Target, an iron chaperone from Faecalicoccus pleomorphus (possibly one domain of it): MDSNKKKPNTIQEYIDSQEPIKREYLYQIKTILQEVLKDAQKRISWGMPTFCKDRNIIHFAATKTHIGLYPGPKAIEIFEKICF

Starting binder, a 126-residue nanobody: EVQLVESGGGLVQPGGSLRLSCAASGRTSSISNMAWFRQAPGQEREFVAGILLNSGITLYADSVRGRFTNSRDNSKNTLYLQMNSLRAEDTAVYYCAADLGSGVYIVIGPDGFDYWGQGTLVTVSS

Backbone model:
């Protein structure tokens, strides 16, 4: 997380603040989540991109070597159904 | 311990196709991430495609997106890479990698993988 500028207020601002090599993967994650959680509210929560629809909450964020996905229990059930 | 064995590499003309396989053995139920990397002469290993096994979420490098497809056979502990519309720039040694992490991360960097195969050579040349 680059903290030397204004904190991002949108998922797009968050992605733009990341190192270039990570952005292509973050865009792919954003696209997947938009499809899985159609019409979800998109916002920044706890400094992380967040998708929220009804009781489905998922955050994502980049580290040096990983992209973390932090789903609530309901979002996990949805991923399991769609991906298998 | 996990062992990874790649196969399916070879010589192919531009525009052609190849299917790579990575057979995993050992403690395969603990694998959380699998990925393909490639390394051309004089370059660093480069992420090609990765999959988070518990969700099936797959990421691709932009250079291969739309041409390569990652897939897995759950019953065979095998990761496949279908490579279509091959270009000379795809020439490299392709490596399979695995991580035994928690399953909440998609690993995209080579330093994040503990287990690697020997590699399989793909040569795209006319």
């Amino acid at each position: 997380m680059d903290s030397n500028k204004k904190k991002p207020n949108t998922i797009q601002e968050y992605i733009d603040s990341q190192e270039p090599i990570k952005r292509e993967y973050l865009y792919q994650i954003k696209t997947i989540l938009q499809e899985v959680l159609k019409d979800a509210q998109k916002r920044i929560s706890w400094g992380m991109p967040t998708f929220c629809k009804d009781r489905n909450i998922i955050h994502f964020a980049a580290t040096k070597t990983h992209i973390g996905l932090y789903p609530g229990p309901k979002a996990i059930e949805i991923f399991e159904k769609i991906c298998f | 311990e996990v062992q990874l064995v790649e196969s399916g590499g070879g010589l192919v003309q531009p525009g052609g196709s190849l299917r790579l396989s990575c057979a995993a053995s050992g403690r395969t139920s603990s694998i959380s991430n699998m990925a393909w990397f490639r390394q051309a002469p004089g370059q660093e290993r480069e992420f090609v495609a990765g999959i988070l096994l518990n969700s099936g979420i797959t990421l691709y490098a932009d250079s291969v997106r739309g041409r390569f497809t990652n897939s897995r056979d759950n019953s065979k502990n095998t990761l496949y890479l279908q490579m279509n519309s091959l270009r000379a720039e795809d020439t490299a040694v392709y490596y399979c990698a695995a991580d035994l992490g928690s399953g909440v991360y998609i690993v995209i960097g080579p330093d994040g993988f503990d287990y690697w195969g020997q590699g399989t050579l793909v040569t795209v040349s006319s």

The site combined a helical face of the target, including Glu24, Tyr25, Gln28, Ile29, Ile32 and Phe79, with the strand from His66 to Leu69 and the loop before it. The nanobody's CDR3 lay along that strand, with Val104, Ile106, Ile108 and Gly109 making backbone hydrogen bonds to target Leu69, Ile67 and Thr65. Leu59 in CDR2 and framework residues Phe47, Tyr60, Asp62 and Arg65 met the helix around target Tyr25. Numbering runs sequentially along each chain, with no antibody scheme. All structures and binding outcomes here were computed, and none was measured.

Design 1, p.Leu53Glu/p.Leu59Lys, was expected to be a weaker binder than the start. In CDR2, Leu53 had made no steady contact, whereas Leu59 had rested against target Tyr25, Gln28 and Ile29. The variant could not be placed with confidence. A charge on that largely nonpolar patch was a plausible cause, though the replacements were not separated. Neither was kept.

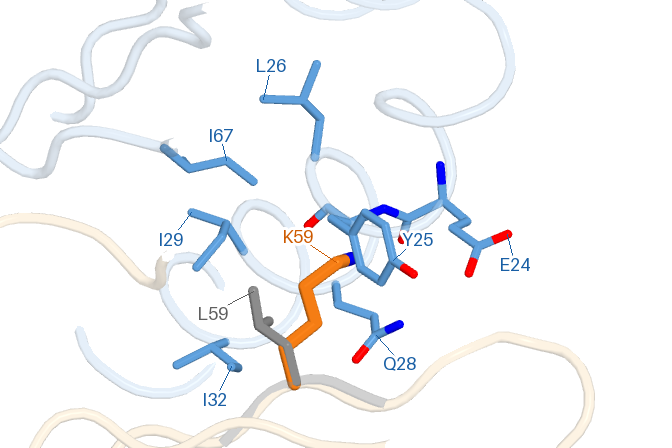
Replacement p.Leu59Lys, laid onto the earlier pose near target Tyr25, Gln28 and Ile29, with the old side chain gray, the new one orange and target residues blue. These views use one predicted model apiece and draw its polar contacts as dashes; the text follows the consensus of the predictions, so the two can differ.

Design 2, p.Ser55Ile/p.Leu59Thr, was less likely to bind than the start, by the model. Ser55 in CDR2 had only grazed target Cys83 and Phe84. Again no reliable pose emerged, but threonine, shorter and more polar than leucine, may have covered the helix poorly. The start remained the best design so far.

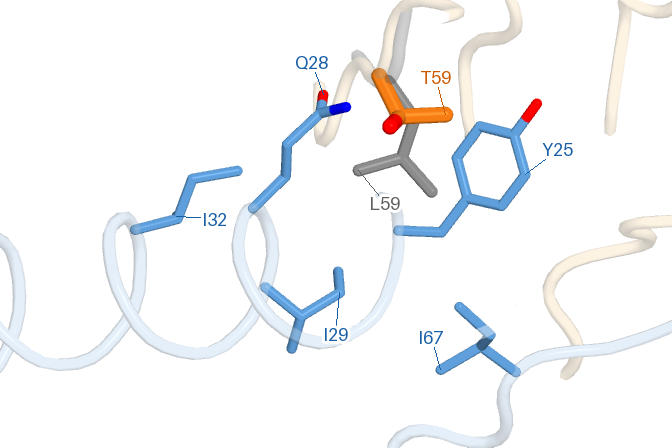
Replacement p.Leu59Thr, laid onto the earlier pose near target Tyr25, Gln28 and Ile29.

Design 3, p.Thr58Met/p.Val107Asn, left predicted binding about level with the start. Methionine, like threonine, merely brushed target Gln28 and Ile32, and Asn107 leaned on target His66 as valine had. Binder Ile108 lost its packing against target Ile67 without evident cost. The pair was set aside.

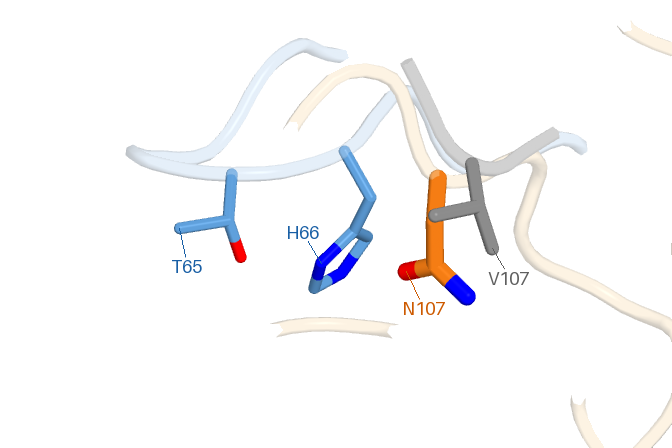
Replacement p.Val107Asn beside target Thr65 and His66.

Design 4, p.Val104Gly/p.Tyr105Gly, was about as likely to bind as the start, by the model. Gly104 kept the backbone hydrogen bond to target Leu69, while Gly105 gave up most of tyrosine's packing on target His66 and Gly68. This stretch of CDR3 seemed to be held mainly through its backbone, which needs no particular side chain. The glycines were not retained.

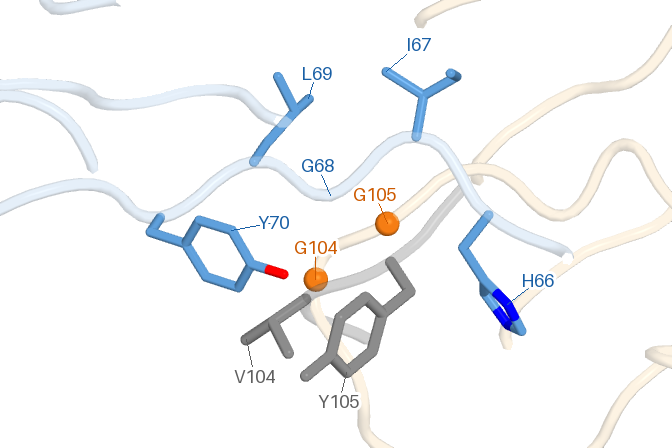
Replacements p.Val104Gly and p.Tyr105Gly along target His66 to Tyr70.

Design 5, p.Gly56Gln/p.Tyr105His, was expected to bind much as the start did. Position 56 stayed at the fringe of target Phe84, and the smaller ring of His105 took over tyrosine's contacts with target His66 and Gly68. Binder Ile108 again slipped off target Ile67. The start stayed in place.

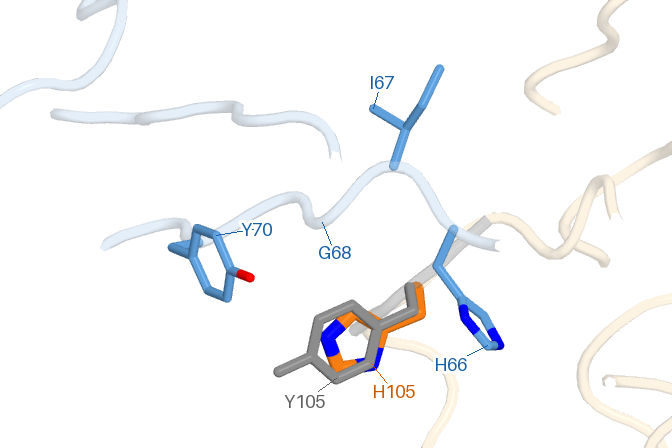
Replacement p.Tyr105His near target His66 and Gly68.

Design 6, p.Ile57Met/p.Val104Ala, showed no clear change in predicted binding, though its pose was uncertain. Ile57 in CDR2 had lightly touched a hydrophobic patch formed by target Ile29, Ile32, Leu69 and Phe79, and Val104 had bonded through its backbone. What the new side chains did could not be read, and neither was adopted.

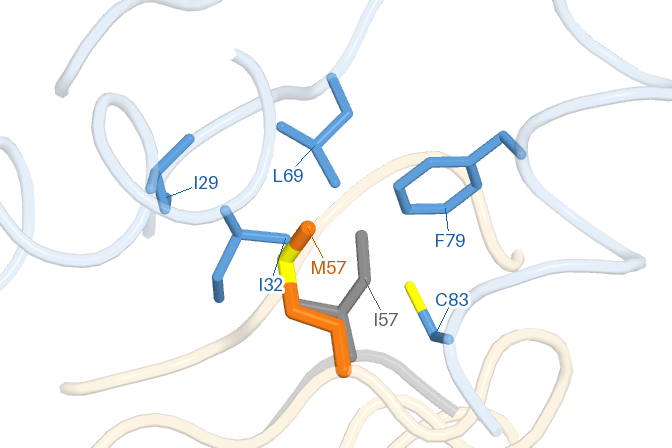
Replacement p.Ile57Met near target Ile29, Ile32, Leu69 and Phe79.

Design 7, p.Val104Trp/p.Ile108Phe, was expected to be a much stronger binder than the start. Trp104 kept the backbone bond to target Leu69 and added packing against Leu69, Pro71, Ile76 and Phe79. Phe108 preserved isoleucine's contacts with target Tyr25 and Ile67 and its backbone bond to Thr65, while spreading onto Lys64, Thr65 and His66. Binder Ser55 also settled against target Phe79. The large rings probably buried surface that the smaller side chains had left open at both ends of the paired strand, though their individual shares were unknown. This became the best design so far.

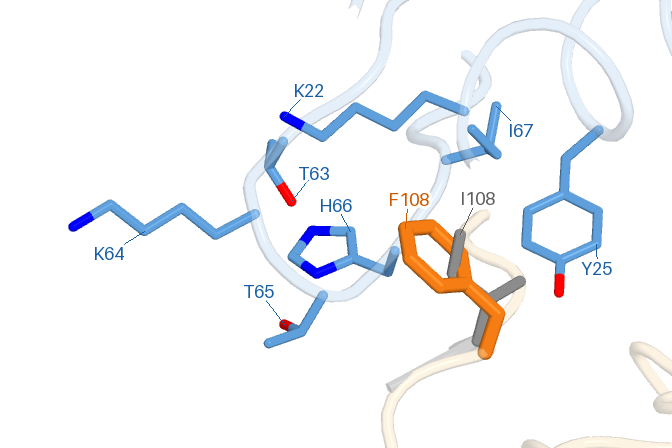
Replacement p.Ile108Phe among target Tyr25, Lys64, Thr65, His66 and Ile67.

Design 8, p.Trp104Gly/p.Phe108Ile, was far less likely to bind than design 7, by the model. The backbone bonds at both positions survived, but Gly104 had no side chain to cover the hydrophobic patch, and Ile108 packed only on target Tyr25 and Ile67. That supported ring packing as the source of the earlier gain. Design 7 stood.

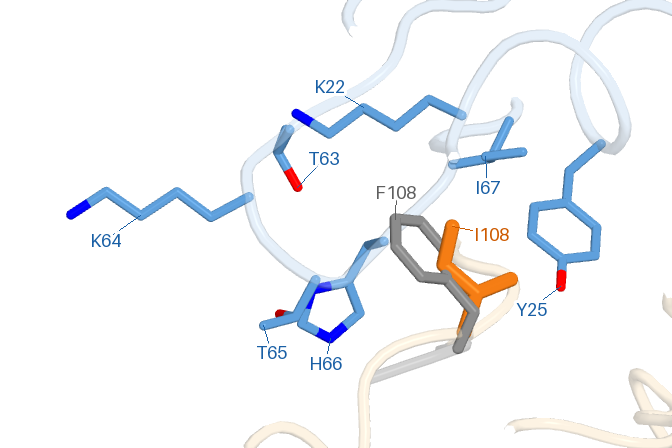
Replacement p.Phe108Ile among target Tyr25, Lys64, Thr65, His66 and Ile67.

Design 9, p.Asn54Phe/p.Tyr105Arg, roughly matched design 7 in predicted binding. Asn54 in CDR2 had skimmed target Cys83, whereas phenylalanine reached Ile76 and Glu80. Arg105 lay on target His66 as tyrosine had. Binder Leu59 and Trp104 picked up packing, but Gly109 lost its backbone bond to target Thr65, so gains and losses may have cancelled. The pair was not carried forward.

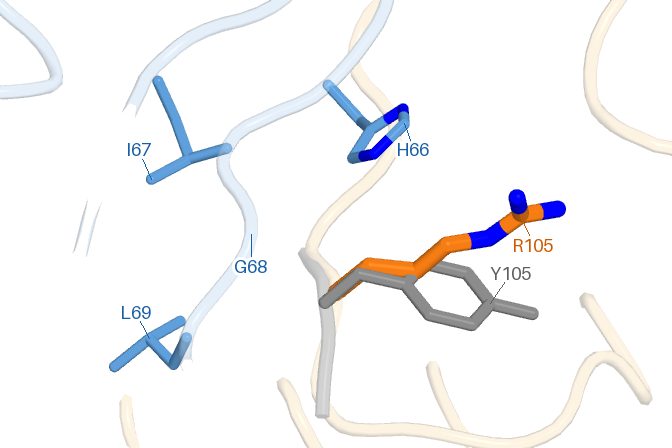
Replacement p.Tyr105Arg beside target His66 to Leu69.

Design 10, p.Ile57Thr/p.Tyr105Arg, was expected to be a much weaker binder than design 7. Ile57 had packed against target Ile32 and Phe79, which threonine hardly reached, while Arg105 still met target His66. Since arginine had been tolerated in design 9, the likelier cause was a small polar residue facing the hydrophobic patch. Design 7 was retained.

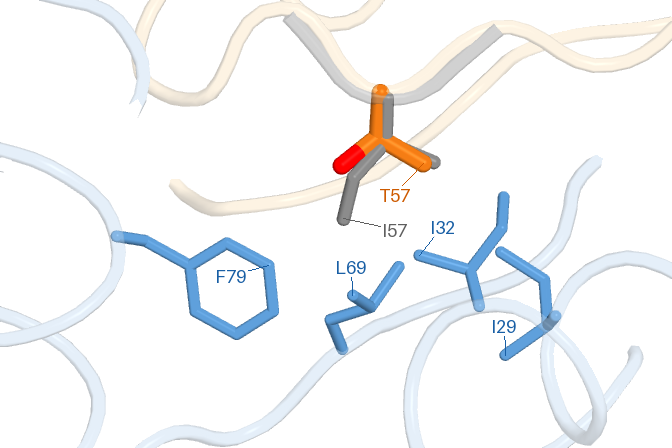
Replacement p.Ile57Thr facing target Ile29, Ile32, Leu69 and Phe79.

Design 11, p.Ile57Leu/p.Phe108Gln, was much less likely to bind than design 7, by the model. Leu57 held target Ile32 but not Phe79. Gln108 formed hydrogen bonds to target Lys22 and the Ile67 backbone, yet lost the ring's packing on Lys64, Thr65 and Ile67. Such bonds compete with water and may not have repaid the lost burial, although either replacement could have contributed. Both were dropped.

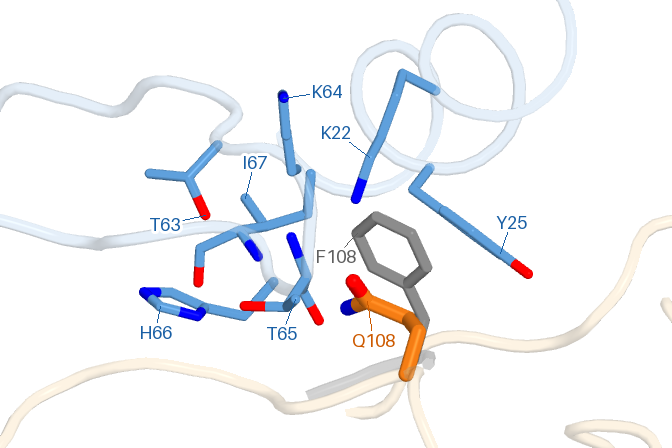
Replacement p.Phe108Gln among target Lys22, Tyr25, His66 and Ile67.

Design 12, p.Ser55Tyr/p.Val107Phe, made little difference to predicted binding relative to design 7. Tyr55 added target Glu80 to serine's contact with Phe79, and Phe107 simply took valine's place on target His66. Some packing appeared elsewhere, while binder Gly109 lost its backbone bond. Extra aromatic bulk brought no net benefit here, and design 7 remained the best design so far.

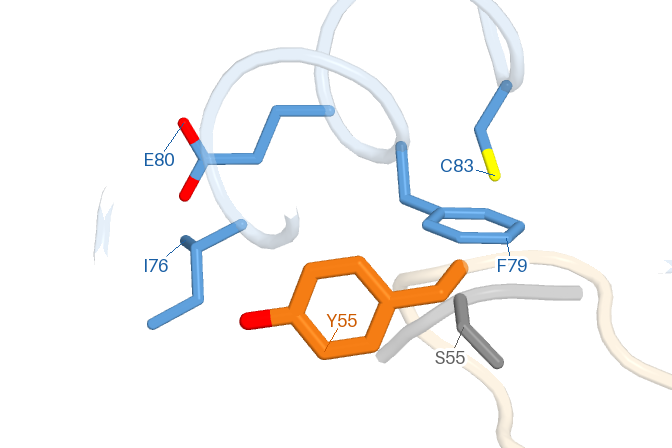
Replacement p.Ser55Tyr near target Phe79 and Glu80.

Design 13, p.Leu59His/p.Tyr105Phe, was expected to be a far weaker binder than design 7. No dependable pose was found to compare with leucine's hold on the target helix or tyrosine's on target His66. Position 105 had accepted more drastic changes than losing a hydroxyl, so suspicion fell on the polar ring at 59. Neither replacement was kept.

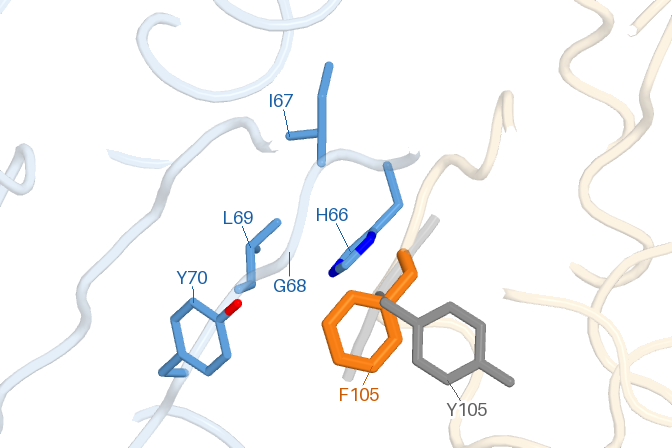
Replacement p.Tyr105Phe beside target His66 to Tyr70.

Design 14, p.Ser32Asn/p.Ile57Leu, was more likely to bind than design 7, by the model. Binder position 32, in CDR1, made no steady contact before or after. Leu57 kept target Ile32 and exchanged Phe79 for Ile29 and Phe84, while binder Ser55 came off Phe79. Leucine's different branching may have suited the patch, though an indirect effect of Asn32 was possible. The result also pointed to Gln108 as the main liability in design 11. Design 14 became the best design so far.

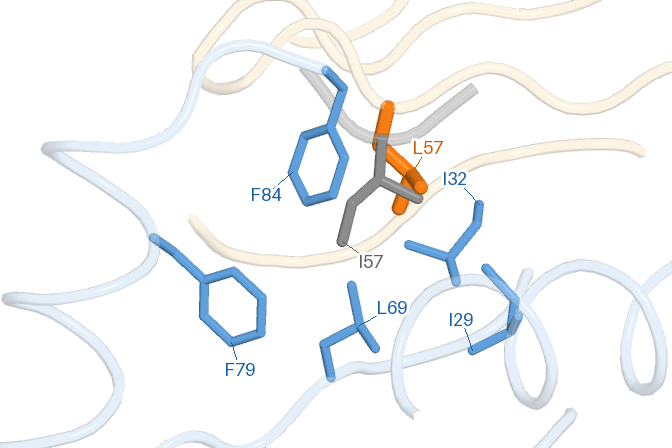
Replacement p.Ile57Leu among target Ile29, Ile32, Phe79 and Phe84.

Design 15, p.Thr58Phe/p.Trp104Lys, was expected to be a weaker binder than design 14. Phe58 stayed peripheral, as threonine had been. Lys104 lost tryptophan's backbone bond and its packing on target Leu69, Pro71 and Phe79, resting on Tyr70 instead. The pose shifted, with binder Leu52 and Leu53 moving onto the target and Leu57 losing its packing. A charged side chain probably suited the tryptophan's nonpolar seat poorly. Design 14 stood.

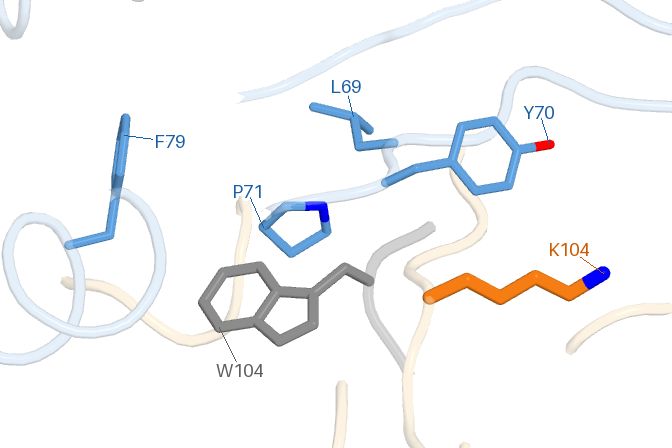
Replacement p.Trp104Lys near target Leu69, Tyr70, Pro71 and Phe79.

Design 16, p.Leu59Phe/p.Tyr105Glu, was far less likely to bind than design 14, by the model. Phe59 kept target Gln28 and Ile29 but traded Tyr25 for Ile32, and Glu105 still lay on target His66. Neighboring contacts rearranged, with binder Leu57 leaving target Ile29 and Phe84 for Phe79. Position 59 may have needed leucine's shape as well as its hydrophobicity, although the new negative charge could also have mattered. The pair was discarded.

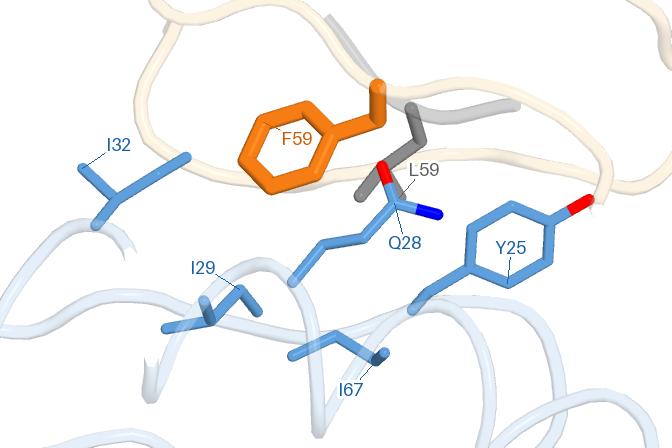
Replacement p.Leu59Phe against target Tyr25, Gln28, Ile29 and Ile32.

Design 17, p.Val107Thr/p.Asp111Asn, was expected to bind about as well as design 14. Thr107 kept valine's packing on target His66 and added a hydrogen bond to it, while CDR3 position 111 lost its faint touch on target Thr65. The added bond brought no evident net gain, and design 14 was retained.

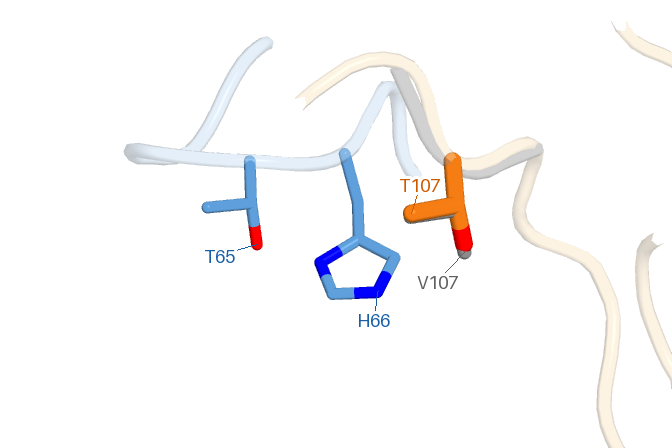
Replacement p.Val107Thr beside target Thr65 and His66.

Design 18, p.Ser55Ile/p.Asp111Arg, was expected to be a stronger binder than design 14. Ser55 had packed on target Phe84, whereas isoleucine only brushed Phe79 and Cys83. Arg111, like aspartate, scarcely reached target Thr65. These contacts did not explain the gain, but Ile55's presence here fitted Thr59 having been the problem in design 2. Design 18 became the best design so far.

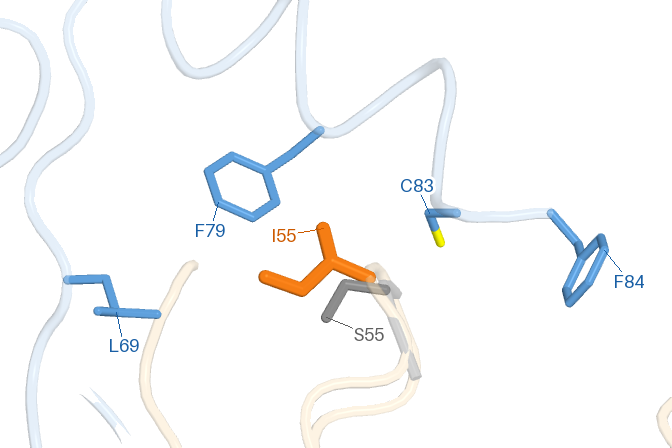
Replacement p.Ser55Ile near target Phe79, Cys83 and Phe84.

Design 19, p.Gly56Ala/p.Phe108Ser, was much less likely to bind than design 18, by the model. Ala56 gained a contact with target Phe84 that glycine had lacked. Ser108 added a hydrogen bond to the target Thr65 backbone but gave up packing on Lys22, Lys64, Thr65 and Ile67, and binder Gly109 lost its backbone bond. As with isoleucine and glutamine at 108, the missing ring was the probable cause. Neither replacement was kept.

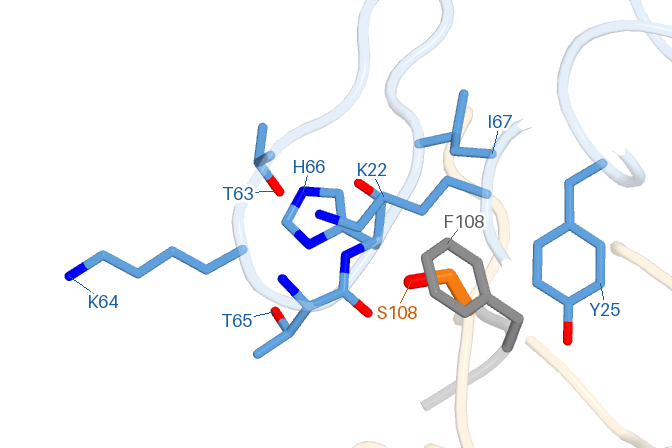
Replacement p.Phe108Ser among target Lys22, Tyr25 and Lys64 to Ile67.

Design 18 was the best overall, with a confidently modelled interface, and was expected to be a much stronger binder than the start. It carried p.Ser32Asn/p.Ser55Ile/p.Ile57Leu/p.Val104Trp/p.Ile108Phe/p.Asp111Arg.

Its sequence: EVQLVESGGGLVQPGGSLRLSCAASGRTSSINNMAWFRQAPGQEREFVAGILLNIGLTLYADSVRGRFTNSRDNSKNTLYLQMNSLRAEDTAVYYCAADLGSGWYIVFGPRGFDYWGQGTLVTVSS

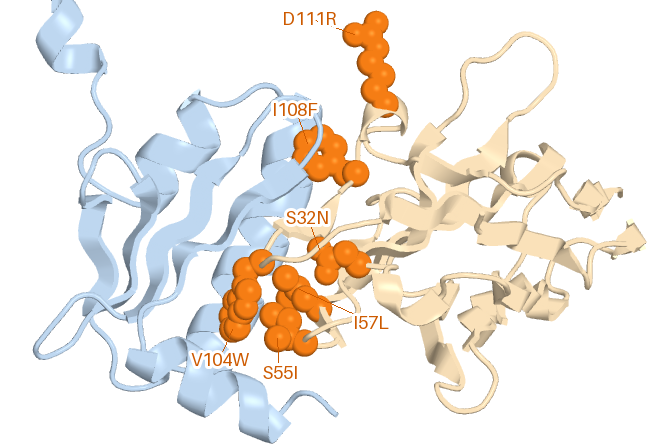
The final complex, with the target pale blue, the binder pale orange and the side chains that differ from the start as orange spheres.

The predictions favored a CDR3 paired backbone to backbone with target Thr65, Ile67 and Leu69, with a large aromatic side chain at each end. Trp104 covered target Ile58, Leu69, Pro71, Ile76 and Phe79, and Phe108 sat between target Lys22, Tyr25 and the Lys64 to Ile67 segment. In CDR2 they favored aliphatic side chains against the helix: Leu59 on target Tyr25, Gln28 and Ile29, and Leu57 on target Ile29 and Ile32. Framework contacts with target Glu24, Tyr25 and Gln28 completed the interface but were never varied. Binder positions 105 and 107, over target His66, accepted varied side chains without gain, and Asn32, Ile55 and Arg111 came with improvements that their own contacts did not explain.

Because replacements always came in pairs, single-position lessons remained inferences. The predictions argued against replacing Leu59, putting a small polar residue at 57 or a lysine at 104, and trading the ring at 108 for a smaller or polar side chain, even one that added hydrogen bonds.